Editing a minibinder against a TetR/AcrR family regulator

The target is a transcriptional regulator of the TetR/AcrR family, a group of largely helical bacterial DNA-binding proteins.

Target sequence: MAQHKDNARETILTAFQNLLIESRGTSASLDEVARRAGVTKGGLLYHFGSRRALEDALVDRLEAVAAEDLERMRTAPGGALAYYLPLSDYIDSPLDRATVAVGFLAHDHERARTLLATLRSRHQELIAADLGDPLLARVALLLGDGLYYEALTTGTVPGDEVAIIDFVDRLRATPPPGAGI

The starting design is a helical minibinder of 94 residues: GLNKGEWVYSYYAKQVVERAIEKAEKMSKGEATEEERKIFERQKERLEQYLENLEDVEGGEEMLELIEKVLDSDDYAEQKKLLEKIKKKLEKVP

Computed backbone of the complex, before any changes:
């Protein structure tokens, strides 16, 4: 279990993350973060010397959570595709929250942009290894993007992820005429 | 063994039930925001959907009965306890 000092650092970072999500990236000043975290601004600055330090720490959090998730995806008994598509449902997981929050940083934070692009590439590579078809992997990735955007923008998810998985599996099992696979 | 679809639903049911238990705890203490309340309703809906696809696994019908009780309950502490029972049954699914 983290010591009290480590708990304060994580509380501050989580407050920053939550403010980014709740404000859709528009309201996350150090004063607001300190208030949300229940600390003084001086206490916040002890742990994070600047807003950029908070931003970098949030990118670090996403990188760590995503690395764990990528390993689960790589080793998933049902394959990477079957792992990936249901994860496109927003369920308020630590990965979901970190991904959305870092997404709001991407306009002005190069490392955030690069990490998000790298994660997409890693997802696509794992799906391609599962499917044996890079184009189909790209299609599956874009379908997952669509599902995630629907969840984030409407607050609803159609709940047809398994039907989509089945559809992609049928395309793999019955390639188009002339595909040569 | 689980077929591919059952494995997917089992994995995601395990994930969403964990998040749902966390939200039910906050709801029972009056500590949840309105946004968290909406998330909790989605989590229950997703859990039900995943469990409907696990009817044939050992414990599957019992989990369906439990999620129906969750959805019928107005008491968040009761909902939390029922969700914890679902979690325990899911731990026995590969």
């Amino acid at each position: 279990m983290a010591q009290h000092k480590d708990n304060a650092r994580e509380t501050i970072l989580t407050a920053f993350q939550n403010l980014l999500i709740e404000s859709r990236g528009t309201s996350a000043s150090l004063d607001e973060v300190a208030r949300r975290a229940g600390v003084t601004k001086g206490g916040l600055l002890y742990h994070f010397g600047s807003r950029r330090a908070l931003e970098d720490a949030l990118v670090d959090r996403l990188e760590a959570v995503a690395a764990e998730d990528l390993e689960r995806m790589r080793t998933a008994p049902g394959g990477a595709l079957a792992y990936y598509l249901p994860l496109s449902d927003y369920i308020d997981s630590p990965l979901d929250r970190a991904t959305v929050a870092v997404g709001f940083l991407a306009h002005d934070h190069e490392r955030a942009r690069t990490l998000l692009a790298t994660l997409r590439s890693r997802h696509q590579e794992l799906i391609a290894a599962d499917l044996g078809d890079p184009l189909l992997a790209r299609v599956a990735l874009l379908l997952g993007d669509g599902l995630y955007y629907e969840a984030l923008t409407t607050g609803t998810v159609p709940g047809d992820e398994v039907a989509i998985i089945d559809f992609v599996d049928r395309l793999r099992a019955t390639p188009p005429p002339g595909a040569g696979i | 063994g689980l077929n591919k679809g059952e494995w997917v639903y089992s994995y995601y049911a395990k994930q969403v039930v964990e998040r749902a238990i966390e939200k039910a705890e906050k709801m029972s203490k009056g500590e949840a925001t309105e946004e968290e309340r909406k998330i909790f309703e989605r989590q229950k809906e997703r859990l039900e959907q995943y469990l409907e696809n696990l009817e044939d696994v050992e414990g599957g019908e019992e989990m369906l009965e439990l999620i129906e009780k969750v959805l019928d309950s107005d008491d968040y502490a009761e909902q939390k306890k029922l969700l914890e029972k679902i979690k325990k049954k899911l731990e026995k699914v590969p």

The site on the target runs from Arg72 through a loop at Ala76 to Gly78, a helical stretch carrying Ala82, Tyr83, Pro86 and Leu87, and a loop from Asp89 to Ser93. It also takes in the loop from Gly155 to Gly159 and the helix that follows. The binder meets this surface with its first two helices. All structures and binding outcomes here are computed predictions, and none is a measurement. Each mutant is made from the running best, initially the starting design, and compared with it. Every edit is in the binder.

The first mutant is Arg19Lys, and the predicted result for binding is a loss relative to the running best. Arg19, on the binder's first helix, rests against target Ser93. With lysine there, the complex has no reliable modelled arrangement, so no new contacts can be read. Both residues are positive, which suggests that charge alone is not enough here and that arginine's longer reach or flat end matters. Arg19 stays.

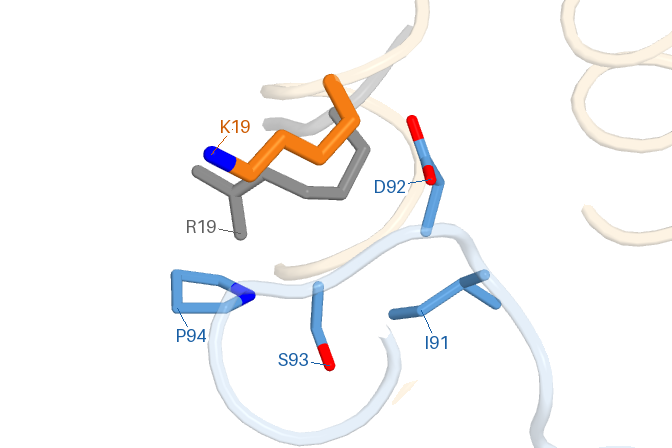
Arg19Lys near target Ile91, Asp92, Ser93 and Pro94, with the old side chain in gray, the new one in orange and target residues in blue. The close-ups each come from a single predicted structure, whose polar contacts are dashed; only those that persist from model to model count as bonds in the text.

With Val8Gly installed, the binder is expected to bind about as well as the running best. Val8, also on the first helix, lies against target Ala82, which glycine only grazes. Elsewhere, binder Arg42 loses its hydrogen bond to the backbone of target Gly155. Neither contact seems decisive at this stage, but with nothing gained the edit is dropped.

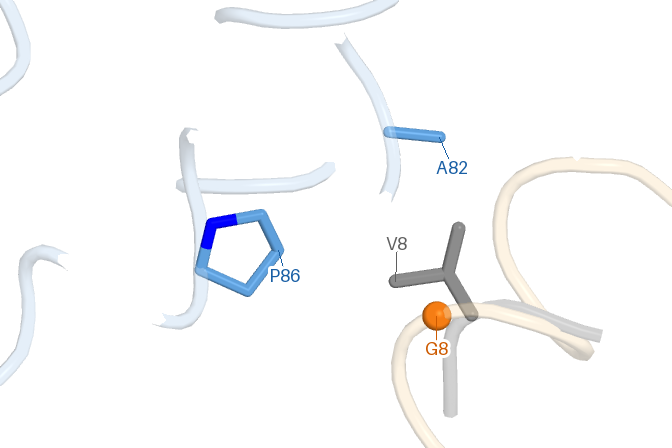
Val8Gly beside target Ala82 and Pro86.

According to the prediction, the Tyr12Arg mutant binds better than the running best. Tyr12, on the first helix, hydrogen bonds to the backbone of target Tyr83 and Leu87 and leans on Pro86 and Leu87. Arginine keeps that packing and the bond to Tyr83, but gives up the bond to Leu87. The contacts alone do not explain the gain, though a long, positive hydrogen-bond donor may suit a site with backbone carbonyls and acidic residues nearby. Arg12 is carried forward.

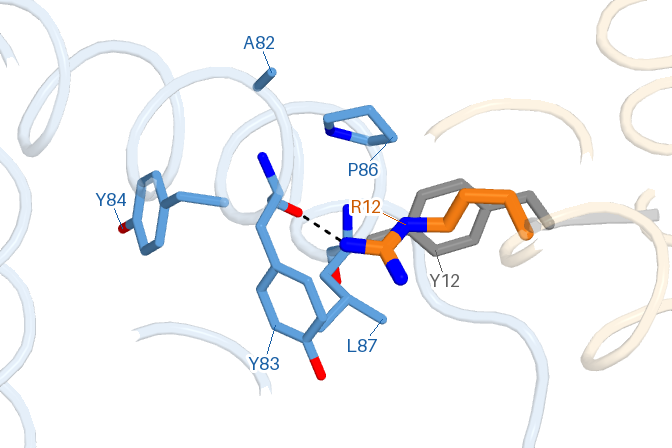
Tyr12Arg with target Ala82, Tyr83, Tyr84, Pro86 and Leu87.

The next mutant, Tyr11Gly + Arg19Lys, falls far short of the running best in predicted binding. Tyr11, on the first helix, hydrogen bonds to target Arg72 and sits against Arg72 and Tyr83, while Arg19 still touches Ser93. The mutant cannot be placed on the target with confidence. Arg19Lys alone gave a smaller loss in an earlier background, so removing the tyrosine probably adds to the damage. Glycine offers neither ring nor hydroxyl, and it also tends to loosen a helix. Both edits are discarded.

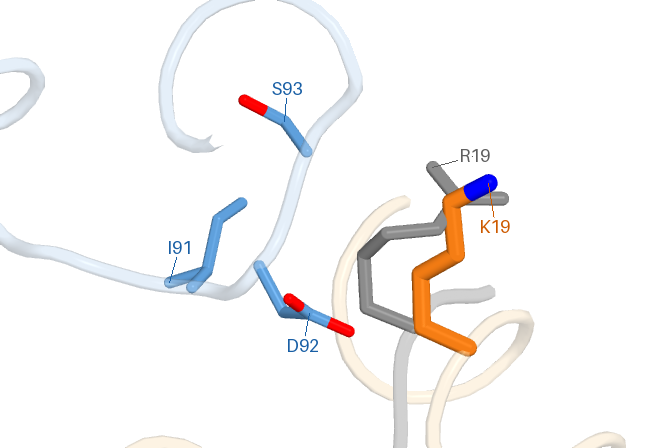
The Arg19Lys edit of this mutant, near target Ile91, Asp92 and Ser93.

Against the running best, Tyr11Glu + Arg12Lys + Arg19Asp is predicted to give a poorer binder. These edits replace the residues that meet target Arg72 and Tyr83, Pro86 and Leu87, and Ser93, and again the modelled placement is uncertain. Glutamate could in principle pair with Arg72, but it lacks a ring to lay against Tyr83, and aspartate brings negative charge toward target Asp92. The three effects cannot be separated, and none of the edits is kept.

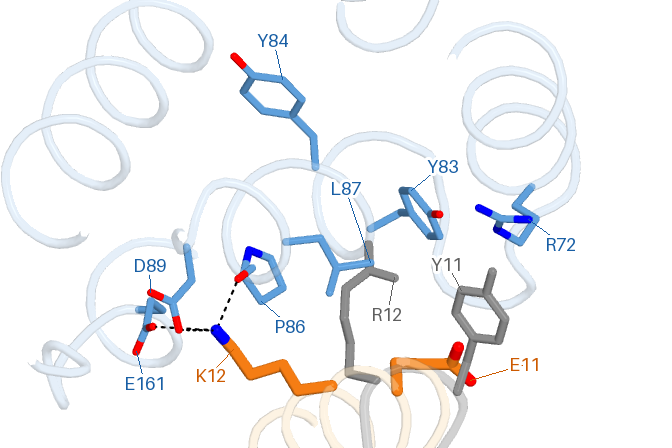
Arg12Lys and Tyr11Glu with target Arg72, Tyr83, Tyr84, Pro86, Leu87, Asp89 and Glu161.

For Arg19Tyr + Ile39Met, the computed result is a gain in binding over the running best. Where Arg19 touched only target Ser93, tyrosine spreads across Ile91, Ser93 and Pro94. On the binder's second helix, Met39 keeps isoleucine's contact with Asp92 and adds Tyr90. Binder Arg12 gains a hydrogen bond to the backbone of Asp89, Lys4 reaches target Ile165 and Gln49 reaches Val157, while Tyr11 stops packing against Arg72. A broad ring and a flexible nonpolar chain plausibly cover this loop more fully, though neither edit is tested alone. Both are carried forward.

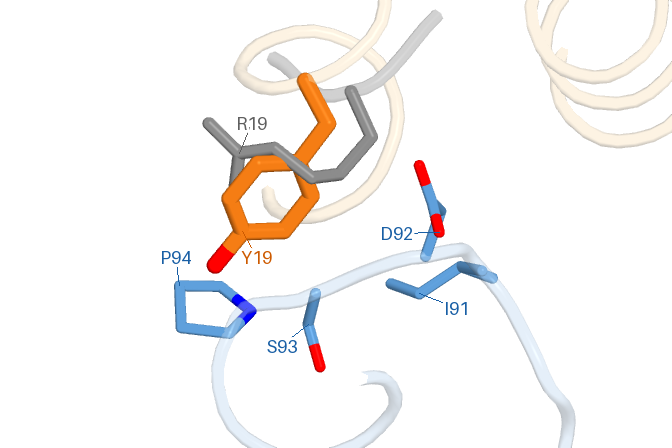
Arg19Tyr against target Ile91, Asp92, Ser93 and Pro94.

With Trp7Gln in place, the binder is expected to be inferior to the running best. Trp7, early in the first helix, covers target Pro77, Ala82 and Tyr83. Glutamine trades this for a hydrogen bond to the backbone of Gly78. Binder Tyr11 picks up Ala76 and Pro77, and Gln15 bonds to Tyr83, but Lys4 leaves Ile165, and the bonds from Tyr9 to target Glu161 and from Arg12 to the Asp89 backbone disappear. This mostly nonpolar patch appears to favor a large ring over a small polar group. Trp7 stays.

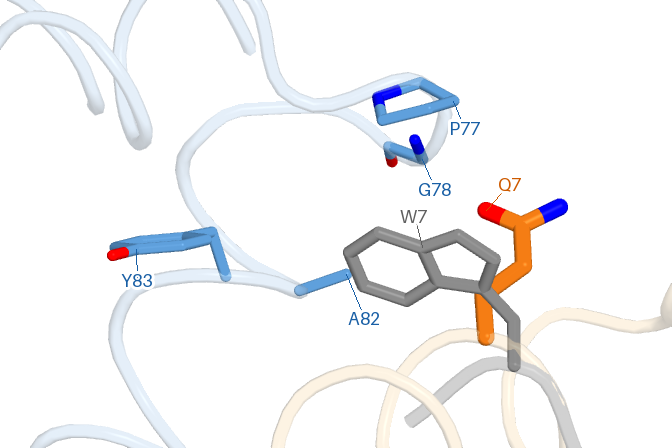
Trp7Gln with target Pro77, Gly78, Ala82 and Tyr83.

The prediction has the Val16Ile mutant binding better than the running best. Both side chains sit on the first helix against target Ile91. No new partner appears, and the contacts of binder Lys4 with Ile165 and Gln49 with Val157 lapse. The likely benefit is that one more carbon fills the space beside a hydrophobic residue more snugly. Ile16 is carried forward.

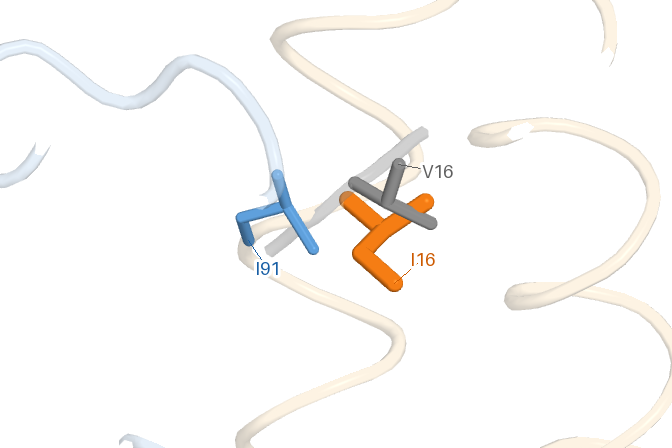
Val16Ile next to target Ile91.

Lys23Glu + Arg46Gly underperforms the running best by a wide margin in predicted binding. Lys23, on the first helix, forms a salt bridge with target Asp92, although it also lies near the like-charged Arg97. Glutamate holds no lasting contact. Arg46, on the second helix, bridges to target Asp89 and Glu161 and rests on Val157, which glycine scarcely reaches. Binder Arg42 also loses its salt bridge to Asp89 and its bond to the Tyr90 backbone, and Tyr19 comes off Ile91. Stripping positive charge from this acidic surface is the probable cause, with each edit's share unknown. Neither is kept.

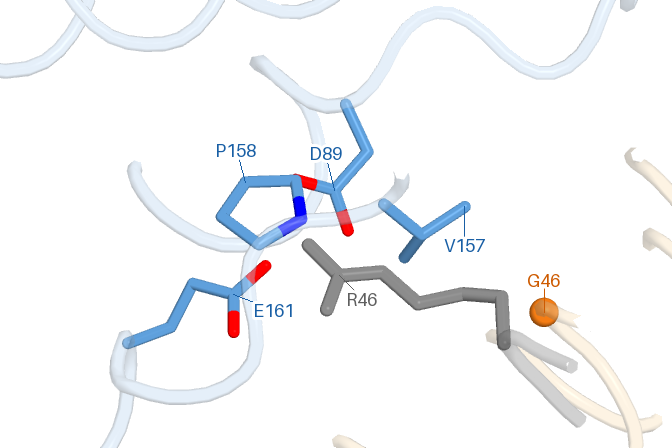
Arg46Gly with target Asp89, Val157, Pro158 and Glu161.

Gln15Phe is predicted to leave the binder much poorer than the running best. Gln15, on the first helix, only brushes target Leu87 and Ile91. Phenylalanine packs against both, which looks like a good hydrophobic match, yet binder Tyr19 loses its contact with Ile91. The bulky ring may crowd an area that neighboring side chains already serve, although the contacts hardly account for so large a drop. The edit is dropped.

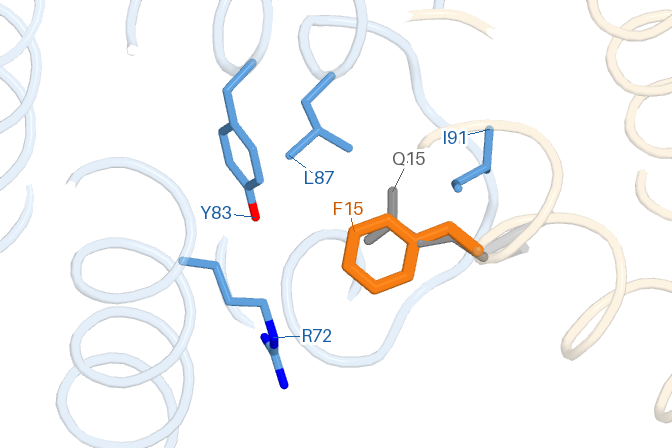
Gln15Phe among target Arg72, Tyr83, Leu87 and Ile91.

The mutant Leu2Ile + Gln15Glu + Val70Ala shows a predicted gain in binding over the running best. Position 2, in the binder's opening loop, and position 70, on its third helix, have no lasting target contact before or after. Glu15 lightly touches target Ile91 and Ser93, where glutamine brushed Leu87 and Ile91. Contacts shift along the first helix: binder Lys4 leaves Ala82 and its salt bridge with Asp169 for Pro77, Val8 gains Tyr83, and Tyr9 takes over Pro86 from Arg12. The helix may be settling differently, but no single edit can be credited. All three are carried forward.

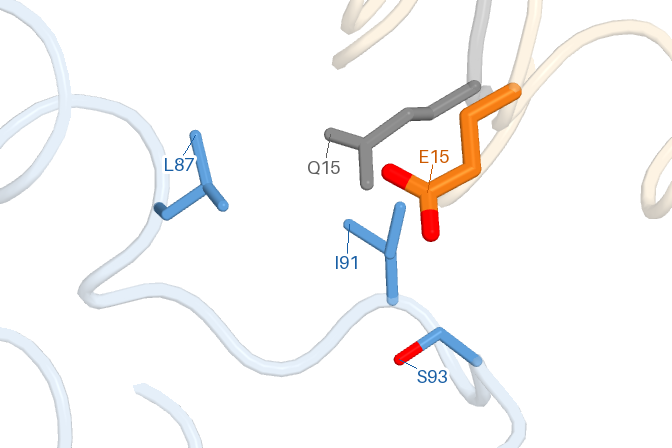
Gln15Glu near target Leu87, Ile91 and Ser93.

With Lys44Leu + Glu58Pro, the binder is expected to bind less well than the running best. Neither position 44, on the second helix, nor position 58, in a loop, engages the target in either design. The only change at the interface is that binder Tyr9 gains target Val162, which does not explain a loss. An exposed leucine or a rigid proline might disturb the binder's own structure. Both edits are discarded.

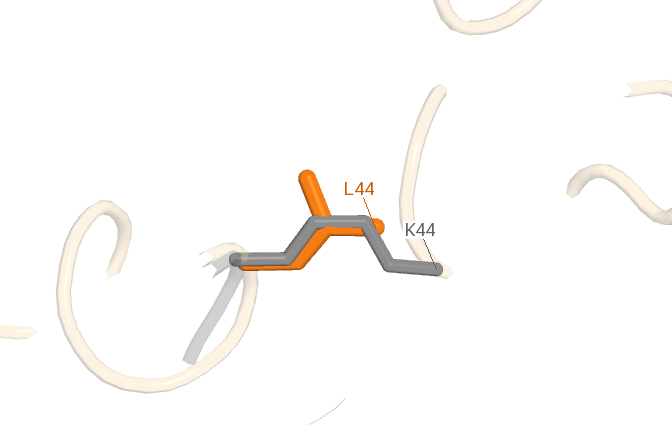
Lys44Leu, with no target residue close enough to be drawn.

According to the prediction, the Glu45Gln mutant binds about the same as the running best. Both residues lie on the second helix against target Val157. They are nearly the same shape, so this contact seems to depend little on charge. The running best is unchanged.

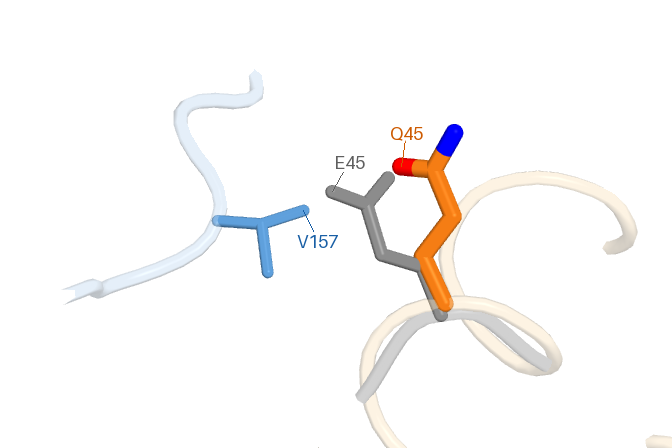
Glu45Gln beside target Val157.

Arg12Lys + Gln43Leu stands far below the running best in predicted binding. Arg12 hydrogen bonds to the backbone of target Leu87 and Asp89 and lies on Leu87 and Ile91. Lysine instead bonds to the Pro86 backbone and packs there. On the second helix, Gln43 hydrogen bonds to the Ile91 backbone, whereas leucine can only rest against that residue. Binder Trp7 and Val8 also lose Tyr83, and Tyr9 loses Pro86. The bonds to the target's backbone may help hold both helices in register, though either edit could be responsible. Neither is kept.

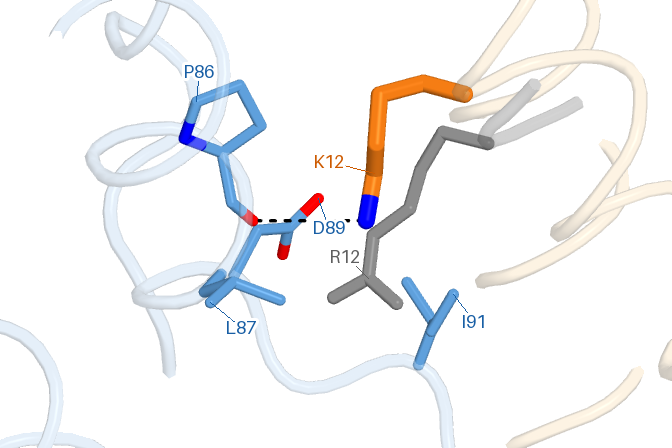
Arg12Lys with target Pro86, Leu87, Asp89 and Ile91.

Against the running best, Glu45Gln + Tyr50Thr is predicted to make a better binder. Gln45 keeps the contact with target Val157. Tyr50, on the second helix, hydrogen bonded to target Asp89 in the starting design but by now only skims Pro86, Asp89 and Ile91. Threonine has no lasting target contact, while binder Arg42 gains packing against target Ala151 and Gly155. Glu45Gln alone made no clear difference in this same background, so the gain points to Tyr50Thr or to the pairing. Removing an underused ring may let the helix settle closer. Both edits are carried forward.

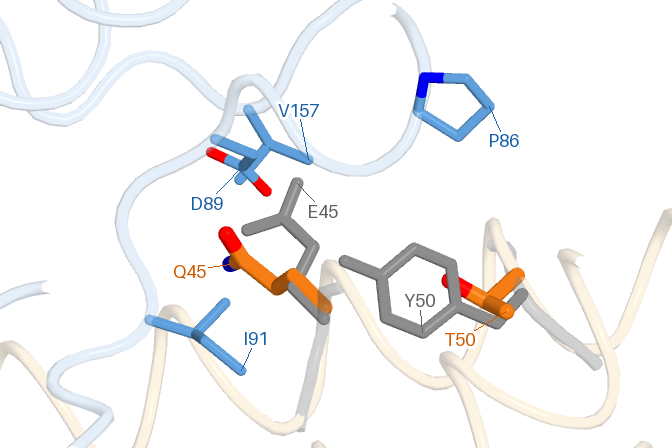
Glu45Gln and Tyr50Thr with target Pro86, Asp89, Ile91 and Val157.

The overall best design carries Leu2Ile + Tyr12Arg + Gln15Glu + Val16Ile + Arg19Tyr + Ile39Met + Glu45Gln + Tyr50Thr + Val70Ala. It is predicted to bind far better than the starting design, and its interface is modelled with confidence.

Final sequence: GINKGEWVYSYRAKEIVEYAIEKAEKMSKGEATEEERKMFERQKQRLEQTLENLEDVEGGEEMLELIEKALDSDDYAEQKKLLEKIKKKLEKVP

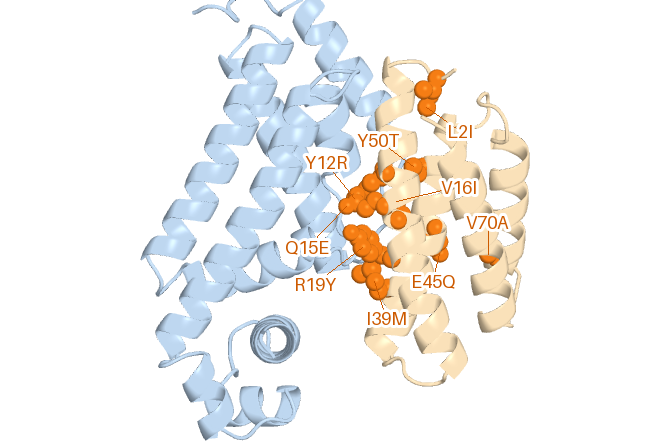
The whole final complex, with the target in pale blue, the binder in pale orange and side chains that differ from the start as orange spheres.

The predictions favor a first helix that lays aromatic and nonpolar side chains along the target. Binder Trp7 covers target Ala76, Pro77 and Tyr83, and Tyr11 packs on Arg72, Tyr83 and Leu87 while hydrogen bonding to Arg72. Val8 and Tyr9 fill in around Pro86, although position 8 tolerated glycine early on. Target Ile91 is the hub, met by a long arginine at binder position 12, isoleucine at 16, a tyrosine ring at 19 and methionine at 39, with a hydrogen bond to its backbone from Gln43.

On the acidic part of the site, the predictions favor positive side chains: binder Lys23 against target Asp92, Arg42 against Asp89, and Arg46 against Asp89 and Glu161. Both arginines also hydrogen bond to the target's backbone. Binder Gln45 and Gln49 sit along target Val157, and the best design has a modest polar residue at 15 and a small one at 50.

The single edits to avoid, on these predictions, are glutamine in place of Trp7, phenylalanine at 15 and lysine at 19. On the weaker evidence of combined edits, the predictions also disfavor losing the ring at 11, lysine at 12, leucine at 43, removing the positive charges at 23 and 46, and pairing leucine at 44 with proline at 58.